The target is a 4Fe-4S dicluster domain-containing protein from Candidatus Fraserbacteria bacterium, or perhaps one domain of it. Proteins of this family typically use cysteines to hold iron-sulfur clusters.

The binding site mixes charge and grease. Target residues H16, R17, L23, E26, E56, L57 and R58 lie in helices, W65 and L66 in strands, and M1, E14, K19, C21, E22, C59, P60, D61 and F62 in loops. F62 and W65 offer aromatic surface, R17, K19 and R58 carry positive charge, and E26, E56 and D61 carry negative charge.

Target sequence: MERYPQGDWALVLESHRCKGCELCVESCPRQVLALNERDKVVIVKLEDCIFCGLCELRCPDFAIWLEKPVVLAEVAR

The binder is a 90-residue minibinder whose first two helices face the target. The structures and effects described here are plausible but untested predictions from a structural model.

Starting binder sequence: NKRRKFYYELKTMITQPFKLFMYRNFKSPEQQEKFREVLHKIHSFFEDQFFEIFEKSPSLQETFDQFTELEKRLFRRMRRRFRRIIRRLL

Structure prediction before any mutation:
């Protein structure tokens, strides 16, 4: 499991659940995502992410989701 | 292929109630991750049966009906095991 924090949000990947269906890649309005050579989702441009949640909505396998870690932000500070 | 893509589109739609259930009932990231893991394992275990329905069904309506009936049966069969795991998360 990989967490990619940015601002008040984190984008989370669990690539072993990914089936390479491309639904999240196709839905991302900022082209933040791609498939790697193993057909697993990866983040290619996190800085462009607007945290809209479309990738989580489209993923049928729980391979990608958003966390709004208010508790994590408090702990980290 | 088109049938594979359609399968995942339909799976997305069917999975939404489980996502809503998870966020409504489990507040910690750890509990949510446990729910994700359990549901993914259950669906992965039966994925060949789901795929076979999509390969063999003569129409989109029949495919949808058969898919939803299979998911209802799997949920009922796994209900006691699933409830035990969910209780430990709550």
């Amino acid at each position: 499991m990989e967490r990619y924090p940015q601002g008040d949000w984190a984008l989370v990947l669990e690539s072993h659940r990914c089936k390479g269906c491309e639904l999240c890649v196709e839905s991302c309005p900022r082209q933040v995502l791609a498939l790697n050579e193993r057909d697993k989702v990866v983040i290619v441009k996190l800085e462009d992410c607007i945290f809209c949640g479309l990738c989580e909505l489209r993923c049928p396998d729980f391979a990608i989701w958003l966390e709004k870690p208010v508790v994590l932000a408090e702990v980290a500070r | 292929n088109k049938r594979r893509k359609f399968y995942y589109e339909l799976k997305t739609m069917i999975t939404q109630p489980f996502k809503l259930f998870m966020y409504r009932n489990f507040k910690s990231p750890e509990q949510q991750e446990k729910f994700r893991e359990v549901l993914h394992k259950i669906h992965s275990f039966f994925e060949d049966q789901f795929f076979e329905i999509f390969e063999k069904s003569p129409s989109l309506q029949e495919t949808f009906d058969q898919f939803t009936e299979l998911e209802k049966r799997l949920f009922r069969r796994m209900r006691r095991r699933f409830r035990r795991i969910i209780r430990r998360l709550l």

## Variant 1: positions 4, 36 and 37

The edits are R4M, R36N and E37Q. On helix 1, the binder's R4 hydrogen-bonds to the backbone of target K19. On helix 2, R36 lies against F62 and W65, while E37 only grazes R17. What does this variant do to the binder's affinity for the target?

It lowers it by a large margin, according to the prediction. The model settles on no trustworthy arrangement, so there are no new contacts to read. One possible reason is the loss of positive charge at 4 and 36, since the target has several acidic residues here. The starting design remains the best design so far.

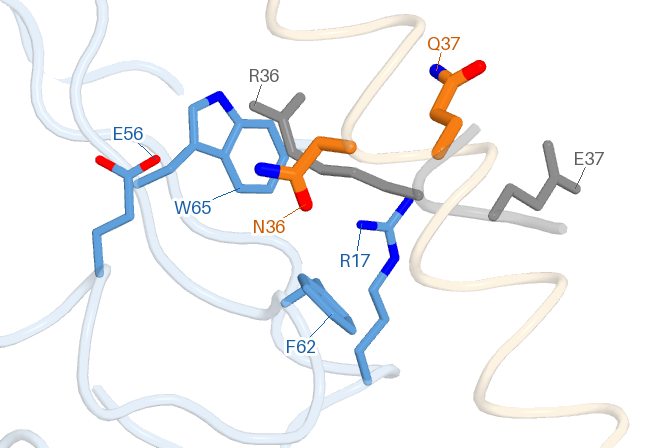
Close-up of R36N and E37Q, with the old side chains gray, the new ones orange and target residues R17, E56, F62 and W65 blue. Only one of the repeated predictions is pictured each time, with dashes for its possible hydrogen bonds; the text goes by what most predictions agree on, which may be fewer bonds.

## Variant 2: positions 36, 37 and 44

R36Q, E37D and S44V all sit on helix 2. R36 covers F62 and W65, E37 grazes R17, and S44 makes slight contact with target K19. I'd be much obliged if you could tell me whether this variant improves the affinity of the binder for the target.

No, predicted affinity drops, and by a lot. Yet Q36 still rests on F62 and W65 and adds a hydrogen bond to R17, D37 forms a salt bridge with R17, and V44 touches K19 as lightly as before. These contacts don't explain the fall. The best design so far is unchanged.

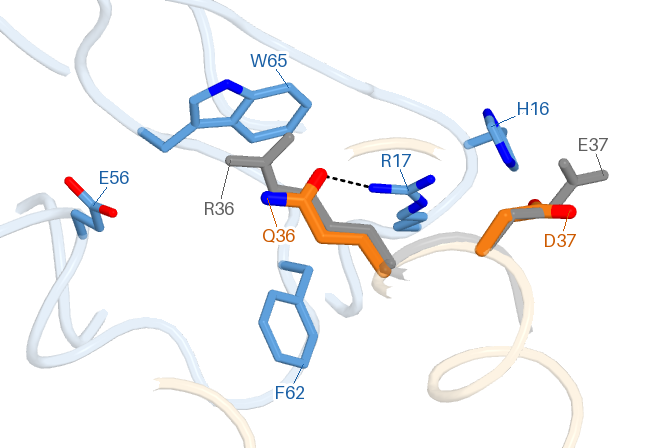
Close-up of R36Q and E37D with target residues H16, R17, E56, F62 and W65.

## Variant 3: positions 9, 36 and 37

The edits are E9D, R36I and E37Q. E9, on helix 1, leans on L23 and forms a salt bridge with R58. R36 again covers F62 and W65, and E37 grazes R17. Answer with up, down or flat: how does this variant affect binding?

Down, and far down, in the model's estimate. No reliable pose emerges, so the new contacts are unknown. Isoleucine is greasy enough for an aromatic surface but lacks arginine's charge and reach, which may matter. The edits came together, so none can be singled out, and the starting design stays in place.

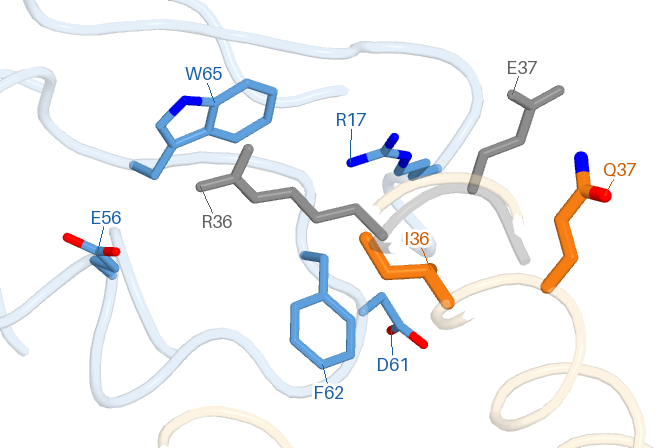
Close-up of R36I and E37Q with target residues R17, E56, D61, F62 and W65.

## Variant 4: positions 12, 15 and 72

The edits are T12S, T15A and K72R. On helix 1, T12 hydrogen-bonds to the backbone of R58 and rests on that residue, while T15 lies against F62. K72, on helix 3, has no steady contact with the target. Is binding gained or reduced?

Neither; the prediction is about level. S12 keeps the hydrogen bond to the backbone of R58, A15 only brushes P60 and F62, and R72 still touches nothing steadily. Serine keeps threonine's hydroxyl, which probably helps this variant hold its ground. The starting design is still the one to beat.

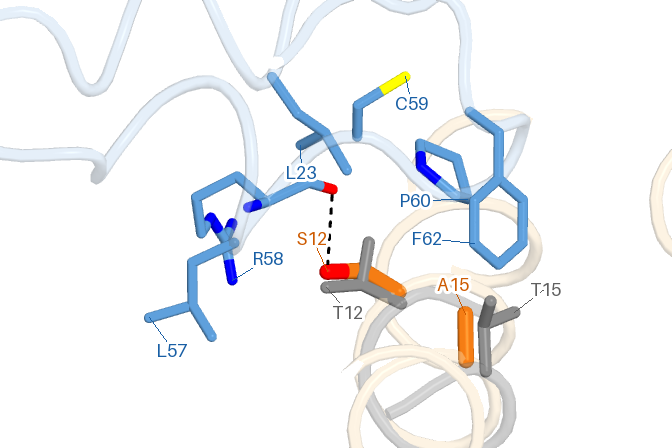
Close-up of T12S and T15A with target residues L23, L57, R58, C59, P60 and F62.

## Variant 5: positions 40, 71 and 81

The edits are H40Y, E71H and R81E. H40, on helix 2, rests on R17. E71 and R81 are on helix 3, with no steady contact with the target. Could you be kind and say whether the binder now attaches to the target better than before?

Yes, it is predicted to attach better. Y40 spreads over H16, R17 and K19 and hydrogen-bonds to the backbone of H16, whereas H71 and E81 remain out of contact. Tyrosine's larger ring and its hydroxyl plausibly account for the wider grip, though the helix 3 edits can't be ruled out as contributors. All three edits are carried forward in the new best design so far.

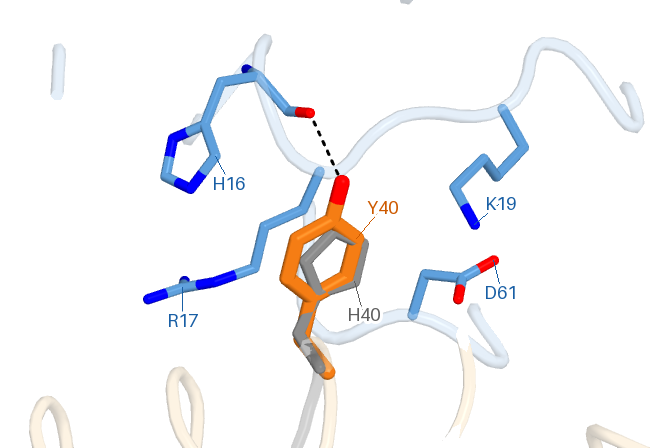
Close-up of H40Y with target residues H16, R17, K19 and D61.

## Variant 6: positions 16, 19 and 44

The edits are Q16M, K19W and S44D. On helix 1, Q16 rests on L57, and the binder's K19 hydrogen-bonds to the backbone of E56, L57 and C59 while lying along F62. On helix 2, S44 hydrogen-bonds to the target's K19. What does this variant do to the binder's affinity?

It lowers it sharply, by prediction. M16 stays on L57, W19 lies over F62 and W65, and D44 forms a salt bridge with R17. Tryptophan's bulk may suit position 19 poorly, but no edit is isolated here. The best design so far keeps Q16, K19 and S44.

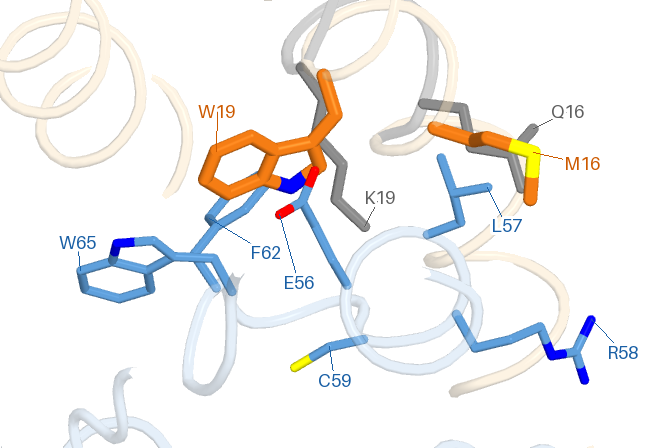
Close-up of K19W and Q16M with target residues E56, L57, R58, C59, F62 and W65.

## Variant 7: positions 5, 23 and 33

The edits are K5L, Y23W and E33L. On helix 1, K5 rests on L23 and forms a salt bridge with E26, and Y23 lies against E56 and hydrogen-bonds to it. On helix 2, E33 contacts M1 and forms a salt bridge with R17, although E14 places another negative charge nearby. I'd be much obliged if you could tell me whether this improves the binder's affinity.

No, affinity is expected to drop a great deal. L5 merely skims C21, W23 keeps its hydrogen bond to E56 and extends over G53 and L57, and L33 moves onto W65. Replacing two charged residues with leucine gives up the salt bridges to E26 and R17, a likely cost. The best design so far stands.

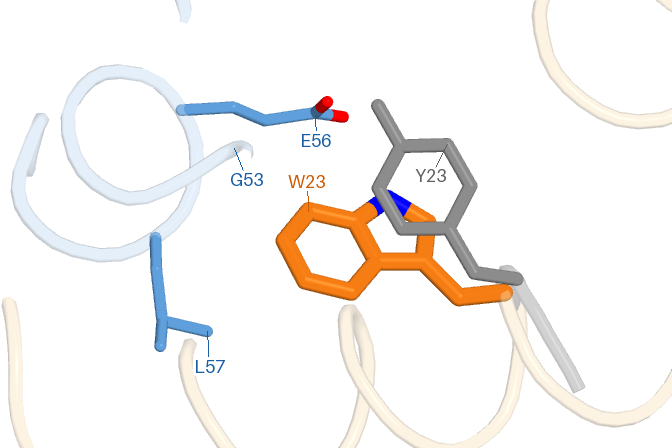
Close-up of Y23W, the old binder laid onto the new pose, with target residues G53, E56 and L57.

## Variant 8: positions 36, 39 and 47

R36V, L39A and E47L are all on helix 2. R36 covers F62 and W65, L39 rests on F62, and E47 forms a salt bridge with target K19 while sitting near the like charge of D61. Up, down or flat: how does this variant affect binding?

Down, by a large predicted margin. V36 and A39 still meet F62, but contact with W65 is gone at position 36, and L47 has no steady partner. Shorter side chains probably cover this aromatic patch less well. Nothing is carried forward.

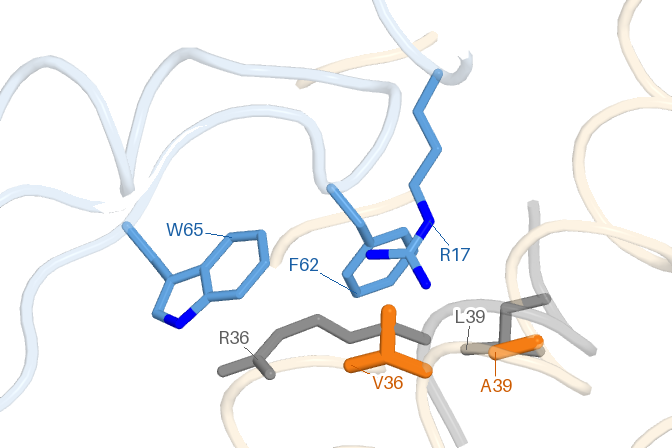
Close-up of R36V and L39A with target residues R17, F62 and W65.

## Variant 9: positions 8, 29 and 36

The edits are Y8W, P29D and R36W. Y8, on helix 1, nestles against K19 and C21. On helix 2, P29 has no steady contact and R36 lies over F62 and W65. Is binding gained or reduced?

Reduced, and heavily, as far as the model can tell. It offers no dependable pose, so where the new tryptophans land is unknown. Their size may be hard to accommodate, but that is a guess the contacts can't support. The best design so far is retained.

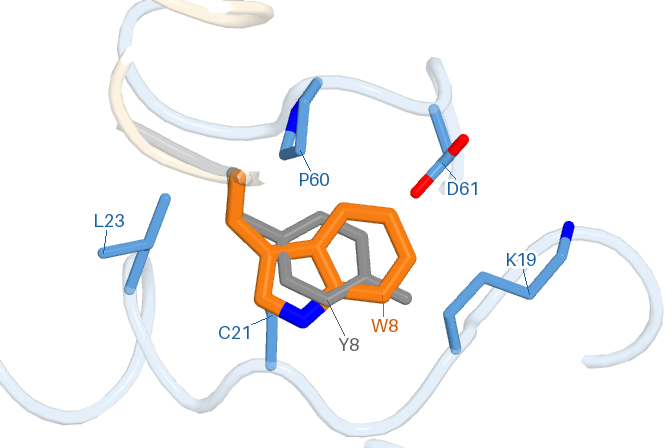
Close-up of Y8W with target residues K19, C21, L23, P60 and D61.

## Variant 10: positions 23, 29 and 33

The edits are Y23F, P29T and E33D. Y23 hydrogen-bonds to E56 and rests on it, P29 touches nothing steadily, and E33 contacts M1 and forms a salt bridge with R17, with E14 close by. Could you be kind and say whether the binder attaches better than before?

No, it is predicted to attach less well. F23 still rests on E56 but without the hydrogen bond, T29 meets E67, and D33 loses R17 and ends up near the like charge of E67. The lost polar links at 23 and 33 are a reasonable explanation, with no way to divide the blame. The earlier residues stay.

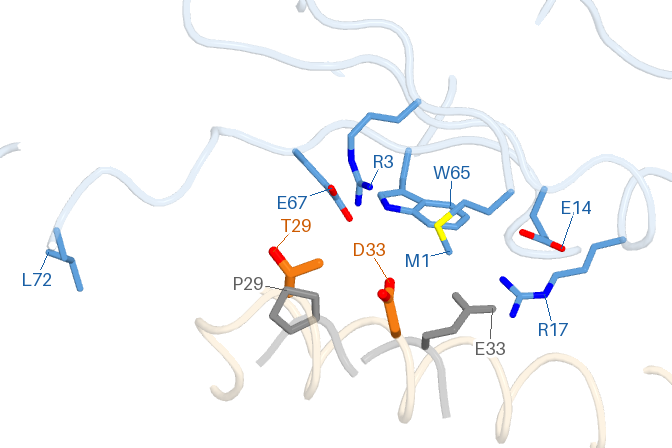
Close-up of E33D and P29T with target residues M1, R3, E14, R17, W65, E67 and L72.

## Variant 11: positions 16, 19 and 47

The edits are Q16N, K19L and E47L. Q16 rests on L57. The binder's K19 hydrogen-bonds to the backbone of E56, L57 and C59 and lies along F62. E47 forms a salt bridge with the target's K19, close to D61. What does this variant do to affinity?

Nothing meaningful; predicted affinity holds steady. N16 hardly reaches L57, L19 lies over E56, L57 and F62, and L47 has no steady contact. Leucine's greasy contacts may make up for the hydrogen bonds lost at 19. With no gain, the best design so far remains as it was.

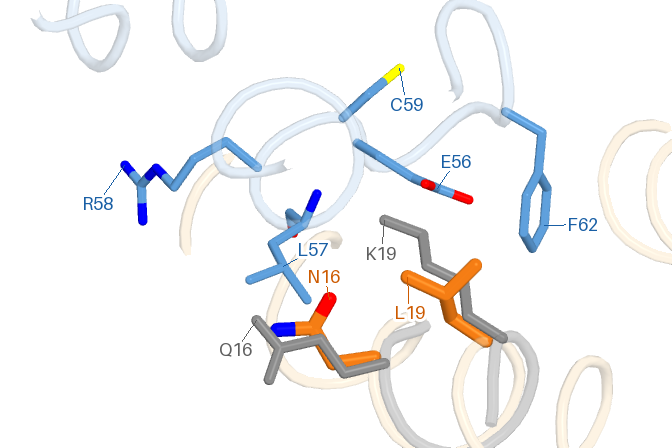
Close-up of K19L and Q16N with target residues E56, L57, R58, C59 and F62.

## Variant 12: positions 8, 23 and 47

The edits are Y8D, Y23W and E47Q. Y8 rests on K19 and C21, Y23 contacts and hydrogen-bonds to E56, and E47 holds its salt bridge with target K19. I'd be much obliged if you could tell me whether affinity improves.

No, the modelled affinity drops. D8 keeps C21 but not K19, W23 retains E56 and adds L57, and Q47 finds no steady partner. Aspartate is far smaller than tyrosine and probably covers less of the surface at position 8. The trio is not carried forward.

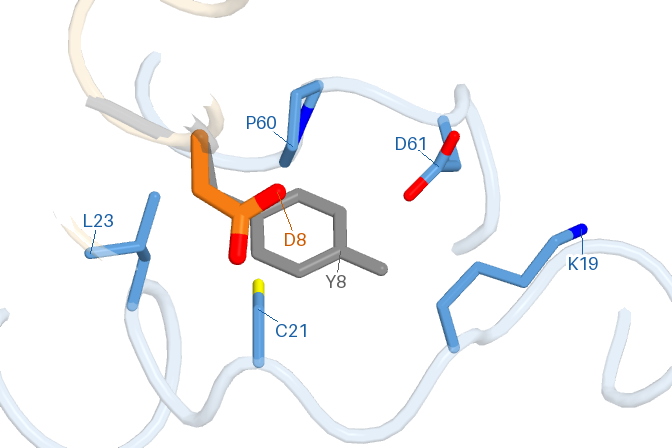
Close-up of Y8D with target residues K19, C21, L23, P60 and D61.

## Variant 13: positions 12, 15 and 33

T12S and T15A return, now with E33N. T12 hydrogen-bonds to the backbone of R58 and rests on it, T15 now only skims C59 and P60, and E33 contacts M1 and forms a salt bridge with R17, near E14. Up, down or flat?

Flat, by prediction. S12 keeps its backbone hydrogen bond, A15 lightly meets P60 and F62, and N33 touches M1 and W65 and hydrogen-bonds to R17. Asparagine is uncharged but still polar, which may be why the link to R17 survives. The best design so far holds its place.

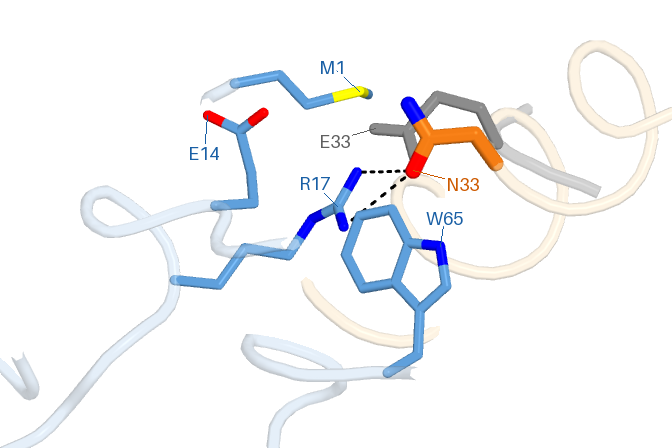
Close-up of E33N with target residues M1, E14, R17 and W65.

## Variant 14: positions 9, 39 and 40

The edits are E9H, L39K and Y40F. E9 rests on L23 and forms a salt bridge with R58. L39 lies on F62. Y40 covers H16, R17 and K19 and hydrogen-bonds to the backbone of H16. Is binding gained or reduced?

Gained, the model predicts. H9 hydrogen-bonds to R58, K39 stays on F62 and adds a hydrogen bond to the backbone of P60, and F40 keeps its contacts with H16, R17 and K19 without the hydrogen bond. Lysine's long chain and charged end may serve both greasy and polar neighbors at 39, though the edits aren't separated. All three join the new best design so far.

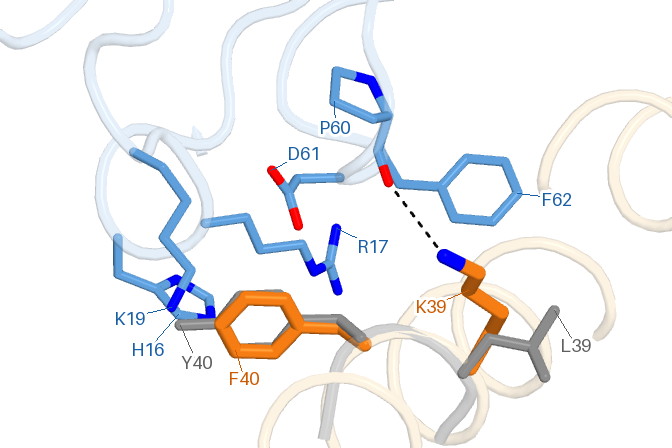
Close-up of Y40F and L39K with target residues H16, R17, K19, P60, D61 and F62.

## Variant 15: positions 11, 38 and 40

The edits are K11R, V38I and F40Y. K11, on helix 1, rests on P60 and forms a salt bridge with D61. On helix 2, V38 has no steady contact and F40 covers H16, R17 and K19. Could you be kind and say whether the binder attaches better than before?

No, less well, in the model's view. R11 keeps P60 and D61, adds a hydrogen bond to the backbone of P60, and comes near the like charge of target K19. I38 stays out of contact, and Y40 regains the hydrogen bond to the backbone of H16. The added contacts don't explain the loss; repulsion between R11 and K19 is one possibility. K11, V38 and F40 remain.

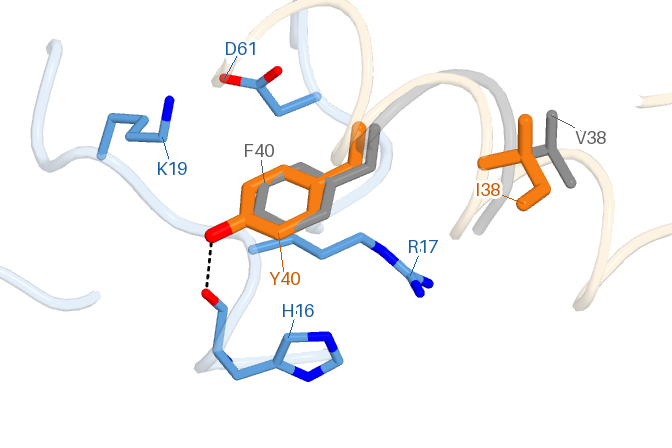
Close-up of F40Y and V38I with target residues H16, R17, K19 and D61.

## Variant 16: positions 9, 15 and 39

The edits are H9E, T15A and K39G. H9 hydrogen-bonds to R58, T15 rests on P60, and K39 lies on F62 and hydrogen-bonds to the backbone of P60. What does this variant do to the binder's affinity?

It lowers it markedly, by prediction. E9 recovers L23 and the salt bridge with R58, A15 just touches P60, and G39 scarcely meets F62. Glycine has no side chain to replace lysine's contacts, so position 39 is a likely, though unproven, source of the loss. The best design so far stays put.

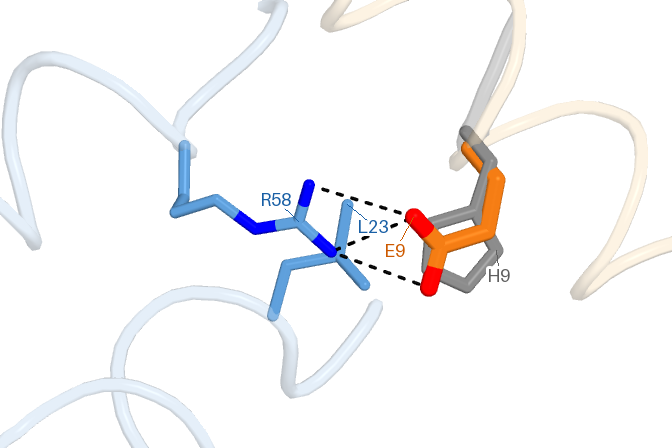
Close-up of H9E with target residues L23 and R58.

## Where the design ends up

The overall best is the design from variant 14. It differs from the start by E9H, L39K, H40F, E71H and R81E, and is predicted to bind far better.

Final binder sequence: NKRRKFYYHLKTMITQPFKLFMYRNFKSPEQQEKFREVKFKIHSFFEDQFFEIFEKSPSLQETFDQFTELHKRLFRRMRREFRRIIRRLL

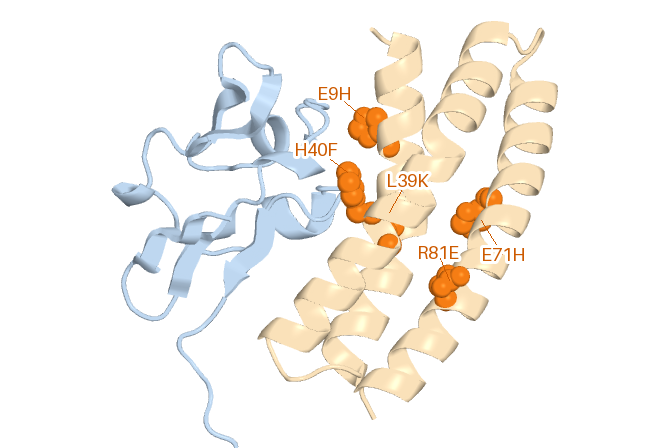
The whole final complex, target pale blue and binder pale orange, with the side chains that differ from the start as orange spheres.

## What this target wants from a binder

The predictions favor a first helix that matches charge with charge. K5 answers E22 and E26, and K11 answers D61. Position 9 can reach R58 as glutamate or histidine; histidine is in the best design, but its own effect was never isolated. A small hydroxyl residue at 12 keeps the hydrogen bond to the backbone of R58, and alanine at 15 looks tolerable in some settings. At 19, lysine or leucine seems acceptable, while tryptophan appears only in a poor variant. Tyrosine is the safer choice at 8 and 23, since every variant that changed either is predicted to be weaker, always alongside other edits.

On the second helix, the predictions favor keeping R36 over F62 and W65: asparagine, glutamine, isoleucine, valine and tryptophan all appear in much weaker variants, though never alone. Position 33 wants a polar side chain that reaches R17, as glutamate or asparagine does; leucine and aspartate lose that link. Lysine suits 39, where alanine and glycine look too small, and a broad aromatic ring suits 40, over H16, R17 and K19. E47 seems less critical, since leucine there appears in a variant that holds level.

Above all, avoid trading charged contacts for grease, or trimming the side chains that cover F62. And don't simply tally contacts: some variants gain them and are still predicted to bind less well.